The target is a lipocalin-like domain-containing protein from Capnocytophaga.

Target sequence: MKKVLLLLMGLIALGCSKKEEDKIVPKDIEVSWTYIENEGEHNEKYVNLAFSYDEYILTIIDKLWSKTRVEKGNYSYDYPNLLMTSKDGSLSIKGSINEKKDRLTLYKFKTIYFIPKTENIVLRHRWNE

Starting minibinder sequence: SEEEDKEIDELIEELLELLDDQPVEARKFLVSLISLLYLFKSSKNPESKKRIARRIIREIRRFRKRVSDPRLARVLRRVVSFLARALRQ

The two are predicted to dock like this:
């Protein structure tokens, strides 16, 4: 009797932990996403976005000034919609993922460190694309 | 730990120094790798850190066959070694 209850509680605990191991973070976004501005030029700039199951990290690299800026926070994702909110409250960004899941758009993206040439930026994953 | 943070900061700095010398494919990979290393460093959840570490090692294994610069190859091996030690904790 008690051994069966312990086994059941163990199985329930494994099932209850599925939230942290479950694909709350869809495979759609588990890769790294990159936008490159002025590719191949002296003032080449990068915006990279990466996700864990509960956090994003946004890395901005400016080659001309040898500056790297890192912004992190929490996100929510419900295809196609992405919402990112920095931990210090300085950044709140909406984004979306396209049907092919090879492009991620950040809307009205700008920071005090980087103002892109366009209002929206399109990030790509996979290094040969 | 303070020593772990110092080692990962040194690795990130070395990757940043190599960035300008690399072809486009490698630059895209390095930017992605640097971001993932920052994500690893800032993560406080041990299970999350381990998942990030395994992800980085997997991505390095995929990319290393395209690495022709021996300086980059050496730094990538040191990143893998660092993360492998972190996975044992």
């Amino acid at each position: 009797m008690k051994k069966v209850l312990l086994l059941l509680m163990g199985l329930i605990a494994l099932g209850c932990s599925k939230k942290e191991e479950d694909k709350i973070v869809p495979k759609d976004i588990e890769v790294s996403w990159t936008y490159i501005e002025n590719e191949g030029e002296h003032n080449e700039k990068y915006v990279n976005l990466a996700f864990s199951y509960d956090e994003y990290i946004l890395t901005i690299i400016d080659k001309l000034w040898s500056k790297t800026r890192v912004e992190k926070g929490n996100y929510s994702y419900d295809y196609p919609n992405l919402l990112m909110t920095s931990k210090d409250g300085s950044l709140s960004i909406k984004g979306s993922i396209n049907e092919k899941k090879d492009r991620l758009t950040l809307y009205k993206f700008k920071t005090i460190y980087f103002i892109p040439k366009t209002e929206n930026i399109v990030l790509r994953h996979r290094w040969n694309e | 730990s303070e020593e772990e943070d110092k080692e990962i900061d040194e690795l990130i700095e070395e990757l940043l120094e190599l960035l300008d010398d690399q072809p486009v494919e490698a630059r895209k990979f390095l930017v992605s790798l640097i971001s993932l290393l920052y994500l690893f460093k800032s993560s406080k959840n041990p299970e999350s850190k381990k998942r990030i570490a395994r992800r980085i090692i997997r991505e390095i294994r995929r990319f290393r066959k395209r690495v022709s610069d021996p300086r980059l190859a050496r730094v990538l091996r040191r990143v893998v070694s660092f993360l492998a030690r972190a996975l044992r904790q």

The structures and outcomes here are computed by a structural model, and none has been verified by measurement.

What does R27L+F29Q+S32P do to the binder's second helix? This variant is predicted to bind worse than the starting design, which remains the parent, and the model cannot place it reliably. In the parent, R27 forms a salt bridge with target E44 and a hydrogen bond to target Y46. Binder F29 and S32 rest against target W127, and S32 also hydrogen-bonds to the target's own S32. Leucine cannot make arginine's polar contacts and proline tends to disrupt helices, but the swaps cannot be judged separately.

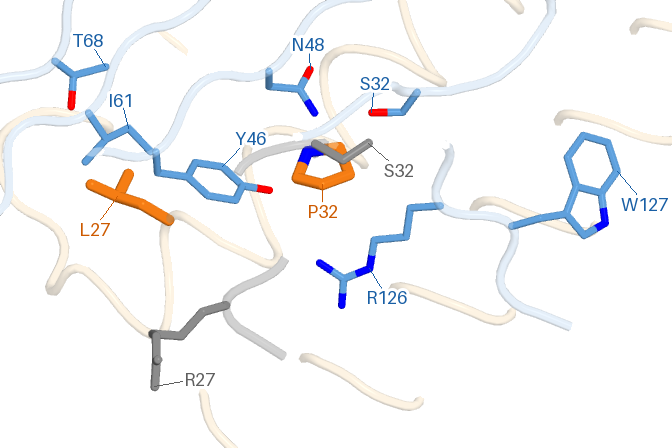
S32P and R27L near target S32, Y46, N48 and W127, with old side chains in gray, new ones in orange and target residues in blue. These views use one predicted model apiece and draw its polar contacts as dashes; a bond that most other predictions lack is treated as absent in the text.

How does the smaller side chain of F29V fare? Computed binding is about the same, and the parent stays. Valine loses phenylalanine's contact with target W127, while binder E25 ends up near the similarly charged target E39. The ring at 29 therefore seems dispensable in this design.

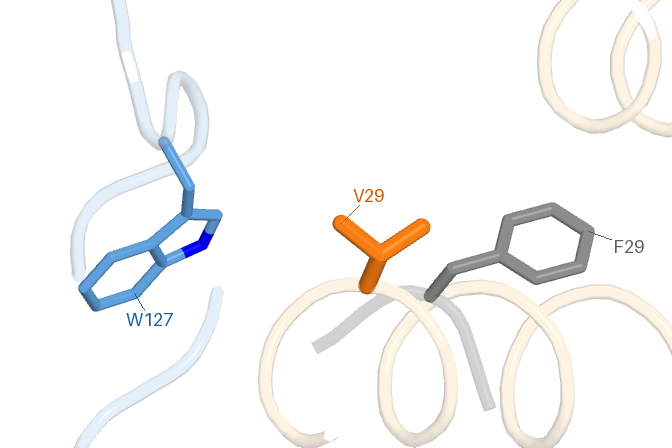
F29V beside target W127.

What about L19Y+E25R+S42N, spread over the first two helices? It is inferior by the score, with no dependable binding pose. The parent's L19 lies against target I61, its S42 against target K72, and its E25 only grazes target N128. The swaps add bulk and reverse a charge, and any of them could be responsible.

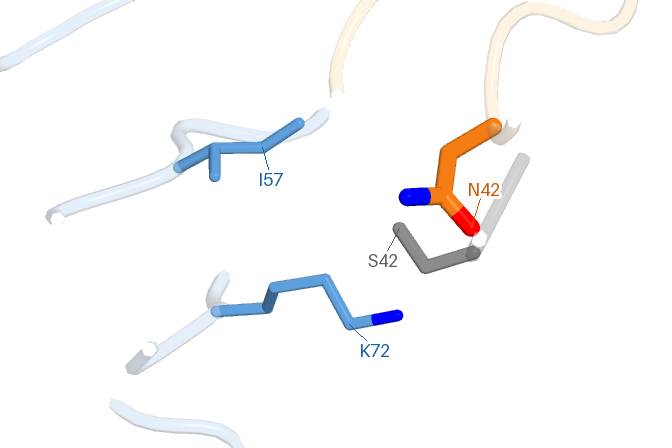
S42N with target I57 and K72.

Where does L16I+V31M+S42A leave the design? Computed binding goes down, and the placement becomes uncertain. Binder V31 normally nestles among target Y46, N48 and I61, where a longer methionine may fit poorly. That is only a guess, since the variant also alters L16, which brushes target I61 and T68, and S42, next to target K72.

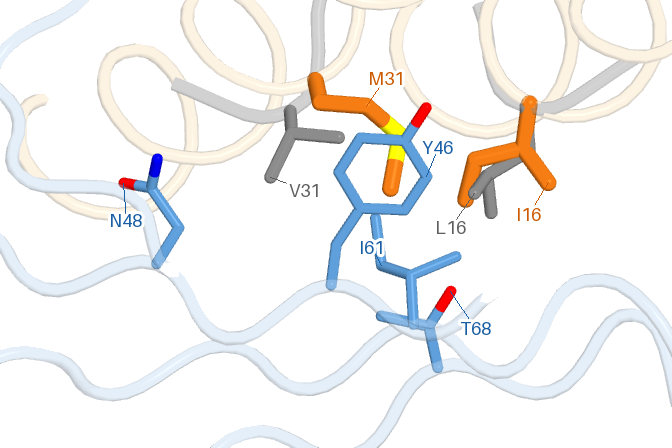
V31M and L16I with target Y46, N48, I61 and T68.

What happens with R27I alone? The swap is expected to hurt, and no convincing pose emerges. Isoleucine can neither pair with target E44 nor hydrogen-bond to target Y46. Arginine sits near a like charge, target K63, but its polar partners apparently outweigh that cost. This also fits the earlier variant with leucine here.

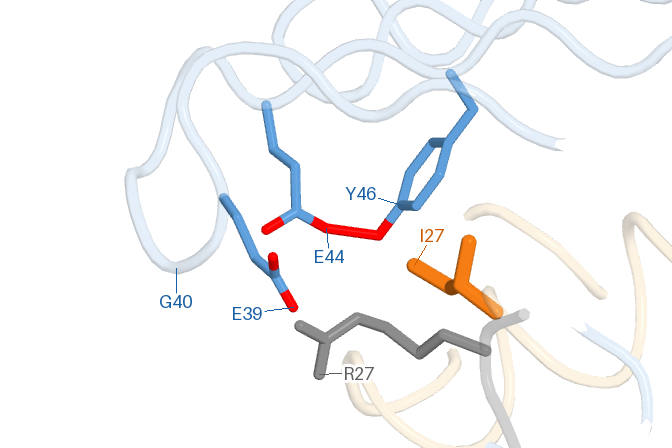
R27I near target E39, E44 and Y46.

How does the second helix respond to V24H+F29R+Y38V? The variant is predicted to bind worse, without settling into a reliable position. In the parent, V24 touches target E39, F29 touches target W127, and Y38 lies over target T68 and V70. Valine would cover much less of that surface than tyrosine, though the new histidine and arginine could matter too.

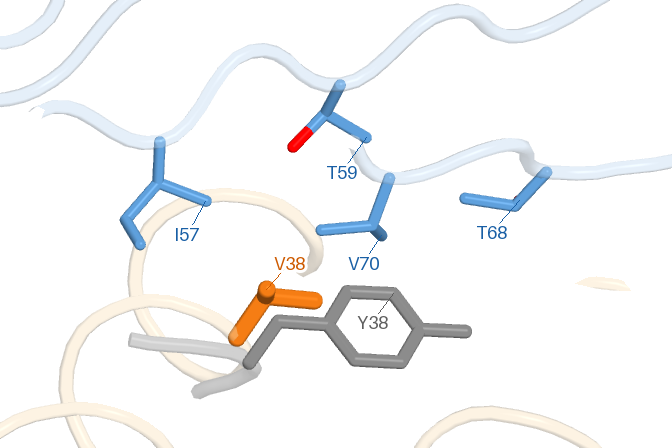
Y38V with target I57, T59, T68 and V70.

What comes of S43Q, in the loop after the second helix? Computed binding goes up, and this variant becomes the parent. Serine only skims target E55, whereas the longer glutamine reaches target S52 and forms a hydrogen bond. That bond may contribute, although a loop swap can also act by changing the local backbone.

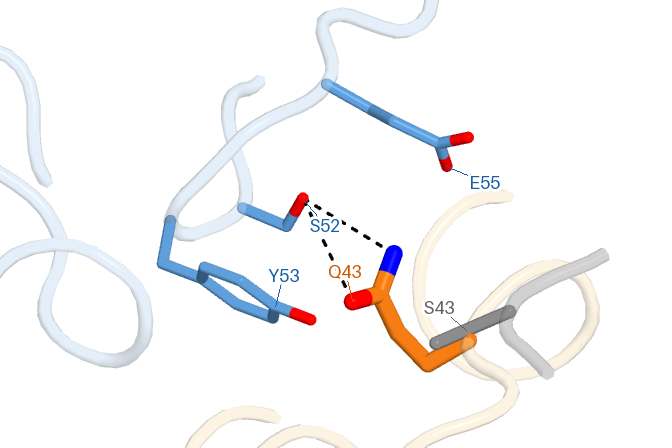
S43Q with target S52, Y53 and E55.

What is the effect of V31K? Lysine is predicted to bind far worse, leaving the model without a credible complex. It replaces the compact valine held by target Y46, N48 and I61 with a long, charged side chain, which is costly to shield from water. Together with the methionine variant, this suggests a site suited to something small and nonpolar.

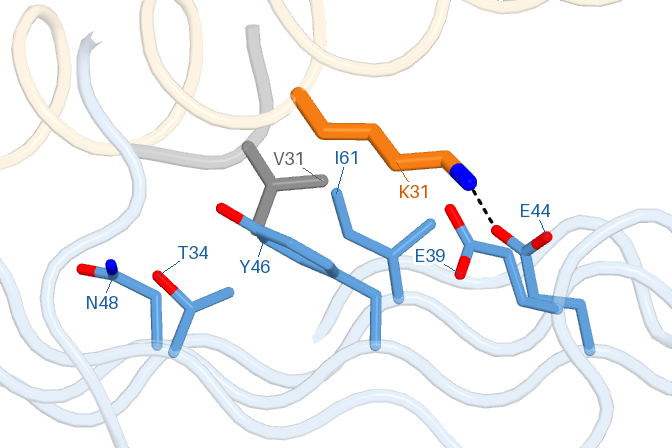
V31K among target T34, Y46, N48 and I61.

How does A26V+L36M+S48R compare with the parent? It is far superior by the score, and all three swaps are carried forward. Binder residue 36 moves from touching target S32 to lying against target V31 and W127. In the third helix, R48 keeps serine's contact with target Y53 and adds a salt bridge to target D54. Position 26 has no lasting contact in either form.

Binder L33 and R55 also gain contacts with target W127, and binder Y38 with target I57. A flexible methionine helping to enclose the tryptophan and a new charge pair are both plausible reasons, but neither is tested alone.

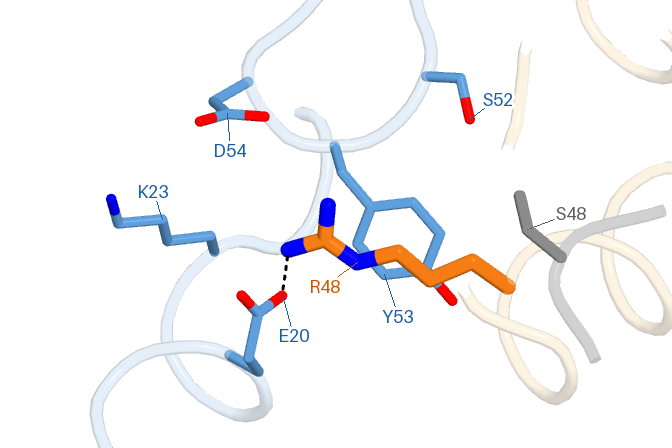
S48R with target S52, Y53 and D54.

What do the hydrophobic and aromatic swaps F29L+Y38F+R62Y bring? Computed binding drops sharply. Leucine at 29 loses target W127, and phenylalanine at 38 keeps target T59, T68 and V70 but loses I57. Binder R62 had hydrogen-bonded to the backbone of target E129, while tyrosine merely brushes target N128.

Binder L33 and M36 also come away from target W127, and R55 loses its bond to that residue's backbone. Since F29V was tolerated earlier, this wider loosening seems a likelier explanation than the missing ring at 29 alone.

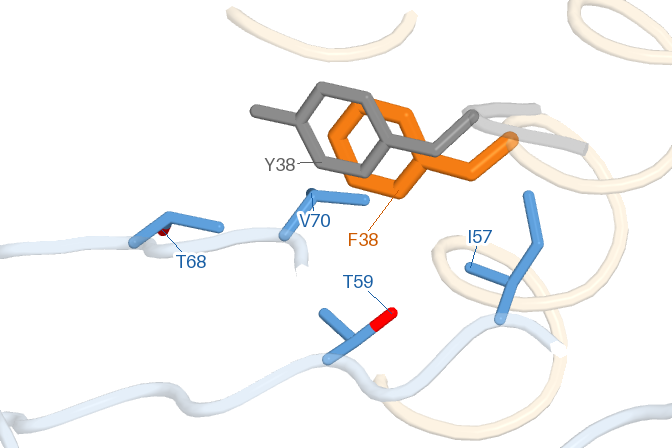
Y38F with target I57, T59, T68 and V70.

What about the branched side chains of L19I+D20T+Y38I? This variant is predicted to bind much worse, and the binder shifts on the target. Threonine gives up binder D20's salt bridge to target K63, and I19 loses leucine's faint contacts. Isoleucine at 38 retains only target I57, leaving T59, T68 and V70. Binder V24 parts from target E39 as well. The lost aromatic coverage may matter, as may placing beta-branched residues, which favor helices less, at all three sites.

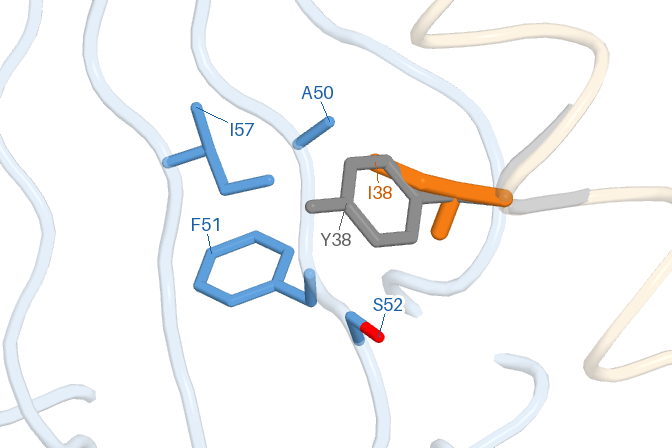
Y38I near target A50, F51, S52 and I57, with the old binder laid onto the new pose.

How does the third helix take E47L+R55S+E59T? The combination is expected to hurt badly. The parent's R55 pairs with target E30, lies against target V31 and W127, and hydrogen-bonds to the W127 backbone. Its E59 also leans on that tryptophan. Serine and threonine keep none of this, probably because they are too short, and L47 adds only a glancing contact with target Y53. Binder L33 and M36 lose target W127 too, suggesting that the residues around it support one another.

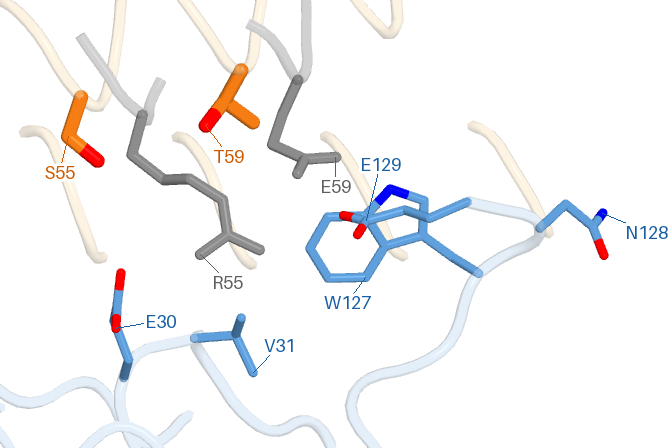
R55S and E59T with target E30, V31 and W127.

What follows from trimming side chains with D20A+S35G+R51K? The variant is predicted to bind better and becomes the new parent. Alanine at 20 still touches target K63, without the salt bridge. Glycine at 35 gives up serine's hydrogen bonds to target N48 and T59 and only skims the sheet, while K51 loses a marginal contact with target Y53.

Elsewhere, binder L16 trades target I61 for S66 and T68, gaining a backbone hydrogen bond to S66. Binder S32 loses its bond to target S32, and binder Y38 leaves target I57. Smaller side chains may let the helices settle differently, but the contacts do not clearly explain the gain.

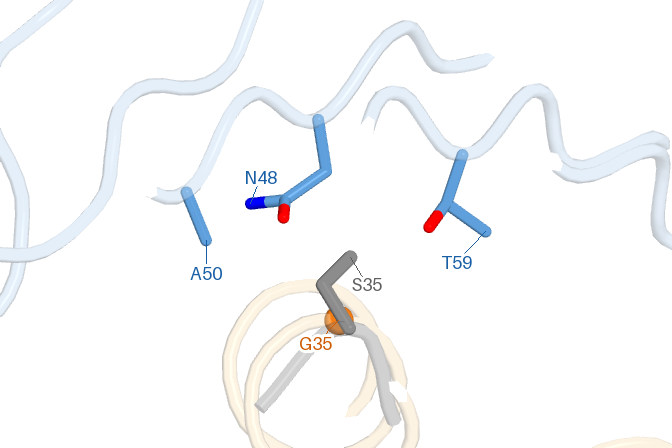
S35G with target N48, A50 and T59.

What happens when S32Y+I52H+R62F introduces rings? Computed binding falls steeply, and the pose moves. Binder residue 32 leaves target W127 for target S32 and R126. H52 just grazes target E30, and F62 loses arginine's light touch on target E129. Despite some new packing along the second helix, binder L16 loses its packing on target S66 and binder L19 leaves target K63. Tyrosine may be too bulky at 32, though it is not tested alone.

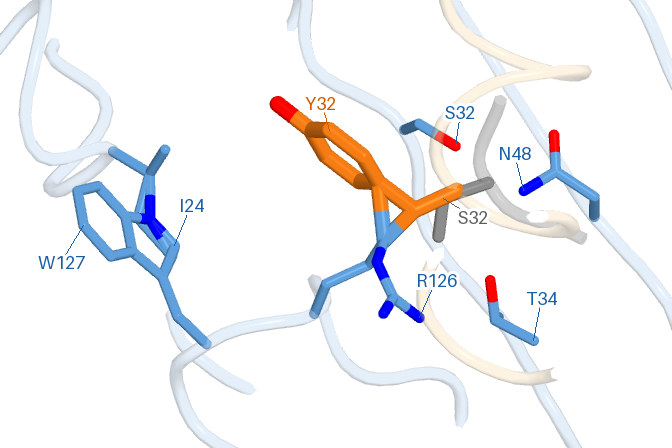
S32Y with target S32, T34, R126 and W127.

How does Q43T change things? Predicted binding is essentially unchanged, so glutamine stays. Threonine keeps only a slight contact with target S52 in place of the hydrogen bond. That bond is apparently not essential in this parent, and may not be the whole reason glutamine outscored serine.

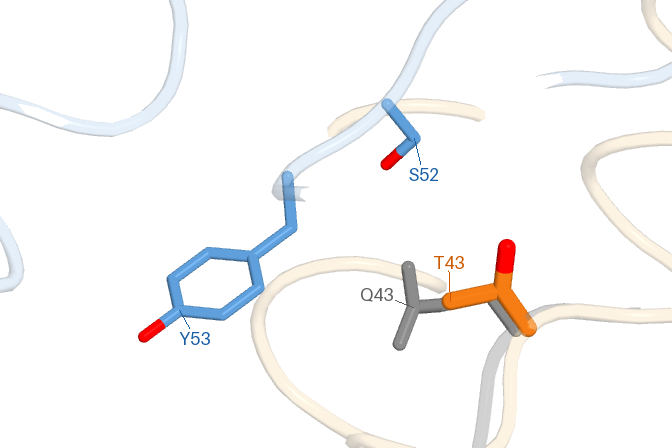
Q43T with target S52 and Y53.

What does R27D+R48L+E59A do? It is far inferior by the score. Aspartate at 27 abandons target E44 and Y46, instead touching target I61 and hydrogen-bonding to target T68. L48 loses target Y53, A59 loses target W127, and the binder's first helix loses contacts with target S66 and K63. An acid would be expected to repel target E44, consistent with a preference for arginine at 27, but the other swaps may share the blame.

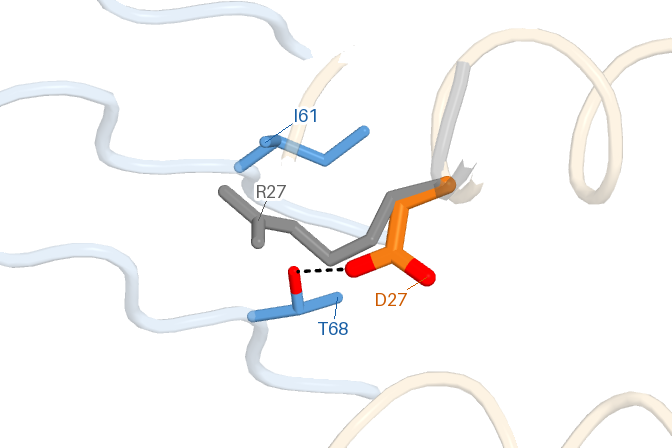
R27D near target I61 and T68, with the old binder laid onto the new pose.

What about adding a negative charge with S32D? Computed binding holds about level, and the parent is kept. Aspartate stays against target W127, adds hydrogen bonds to target S32, T34 and N48, and forms a salt bridge with target R126. The cost of stripping water from a carboxylate may cancel those gains. Unlike the proline and tyrosine variants, this one shows that the position can accept another small polar residue.

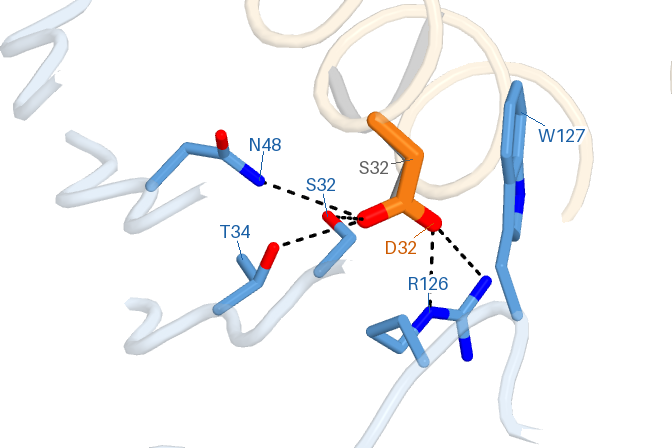
S32D with target S32, T34, N48, R126 and W127.

How does the conservative loop swap N45Q fare? It is expected to make little difference and is not kept. Neither amide makes a lasting contact with the target. Nearby, binder S42 picks up target I57 and binder Q43 bonds to target E55, with no clear predicted benefit.

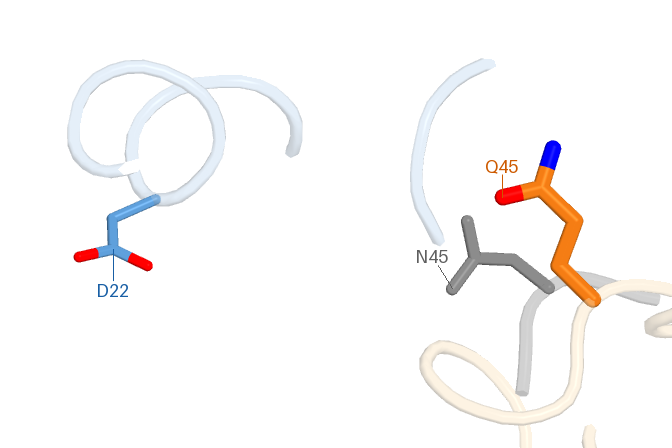
N45Q with target D22.

The best design overall carries D20A+A26V+S35G+L36M+Q43 in place of serine+S48R+R51K. It is predicted to bind far better than the start, and its interface is modelled with confidence.

Final sequence: SEEEDKEIDELIEELLELLADQPVEVRKFLVSLIGMLYLFKSQKNPERKKKIARRIIREIRRFRKRVSDPRLARVLRRVVSFLARALRQ

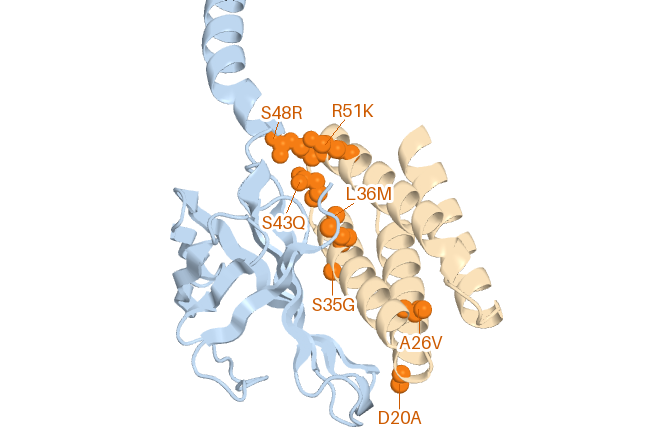
The final complex, with the target in pale blue, the binder in pale orange and side chains that differ from the start as orange spheres.

The predictions favor a binder whose second helix lies along the target's sheet. The clearest preferences, each backed by a single swap, are arginine at binder position 27, reaching target E44 and Y46, and a compact nonpolar valine at 31, against target Y46, N48 and I61. Tyrosine at 38 covers target T59, T68 and V70, and every variant replacing it scores worse, though always alongside other swaps. Binder L39 extends that packing to target A50, F51, S52 and I57.

The predictions also favor enclosing target W127 with hydrophobic binder L33 and M36 and the long side chains of R55 and E59. Binder F29 joins them but appears replaceable. Small residues suit binder positions 32 and 35, and the best design has L16 against target S66 and T68, R48 against target Y53, and a polar Q43 by target S52.

The changes to avoid are removing the positive charge at 27, putting a long or charged residue at 31 and, less certainly, placing proline or a large ring at 32 or shortening 55 and 59. Extra hydrogen bonds and salt bridges do not by themselves guarantee better computed binding.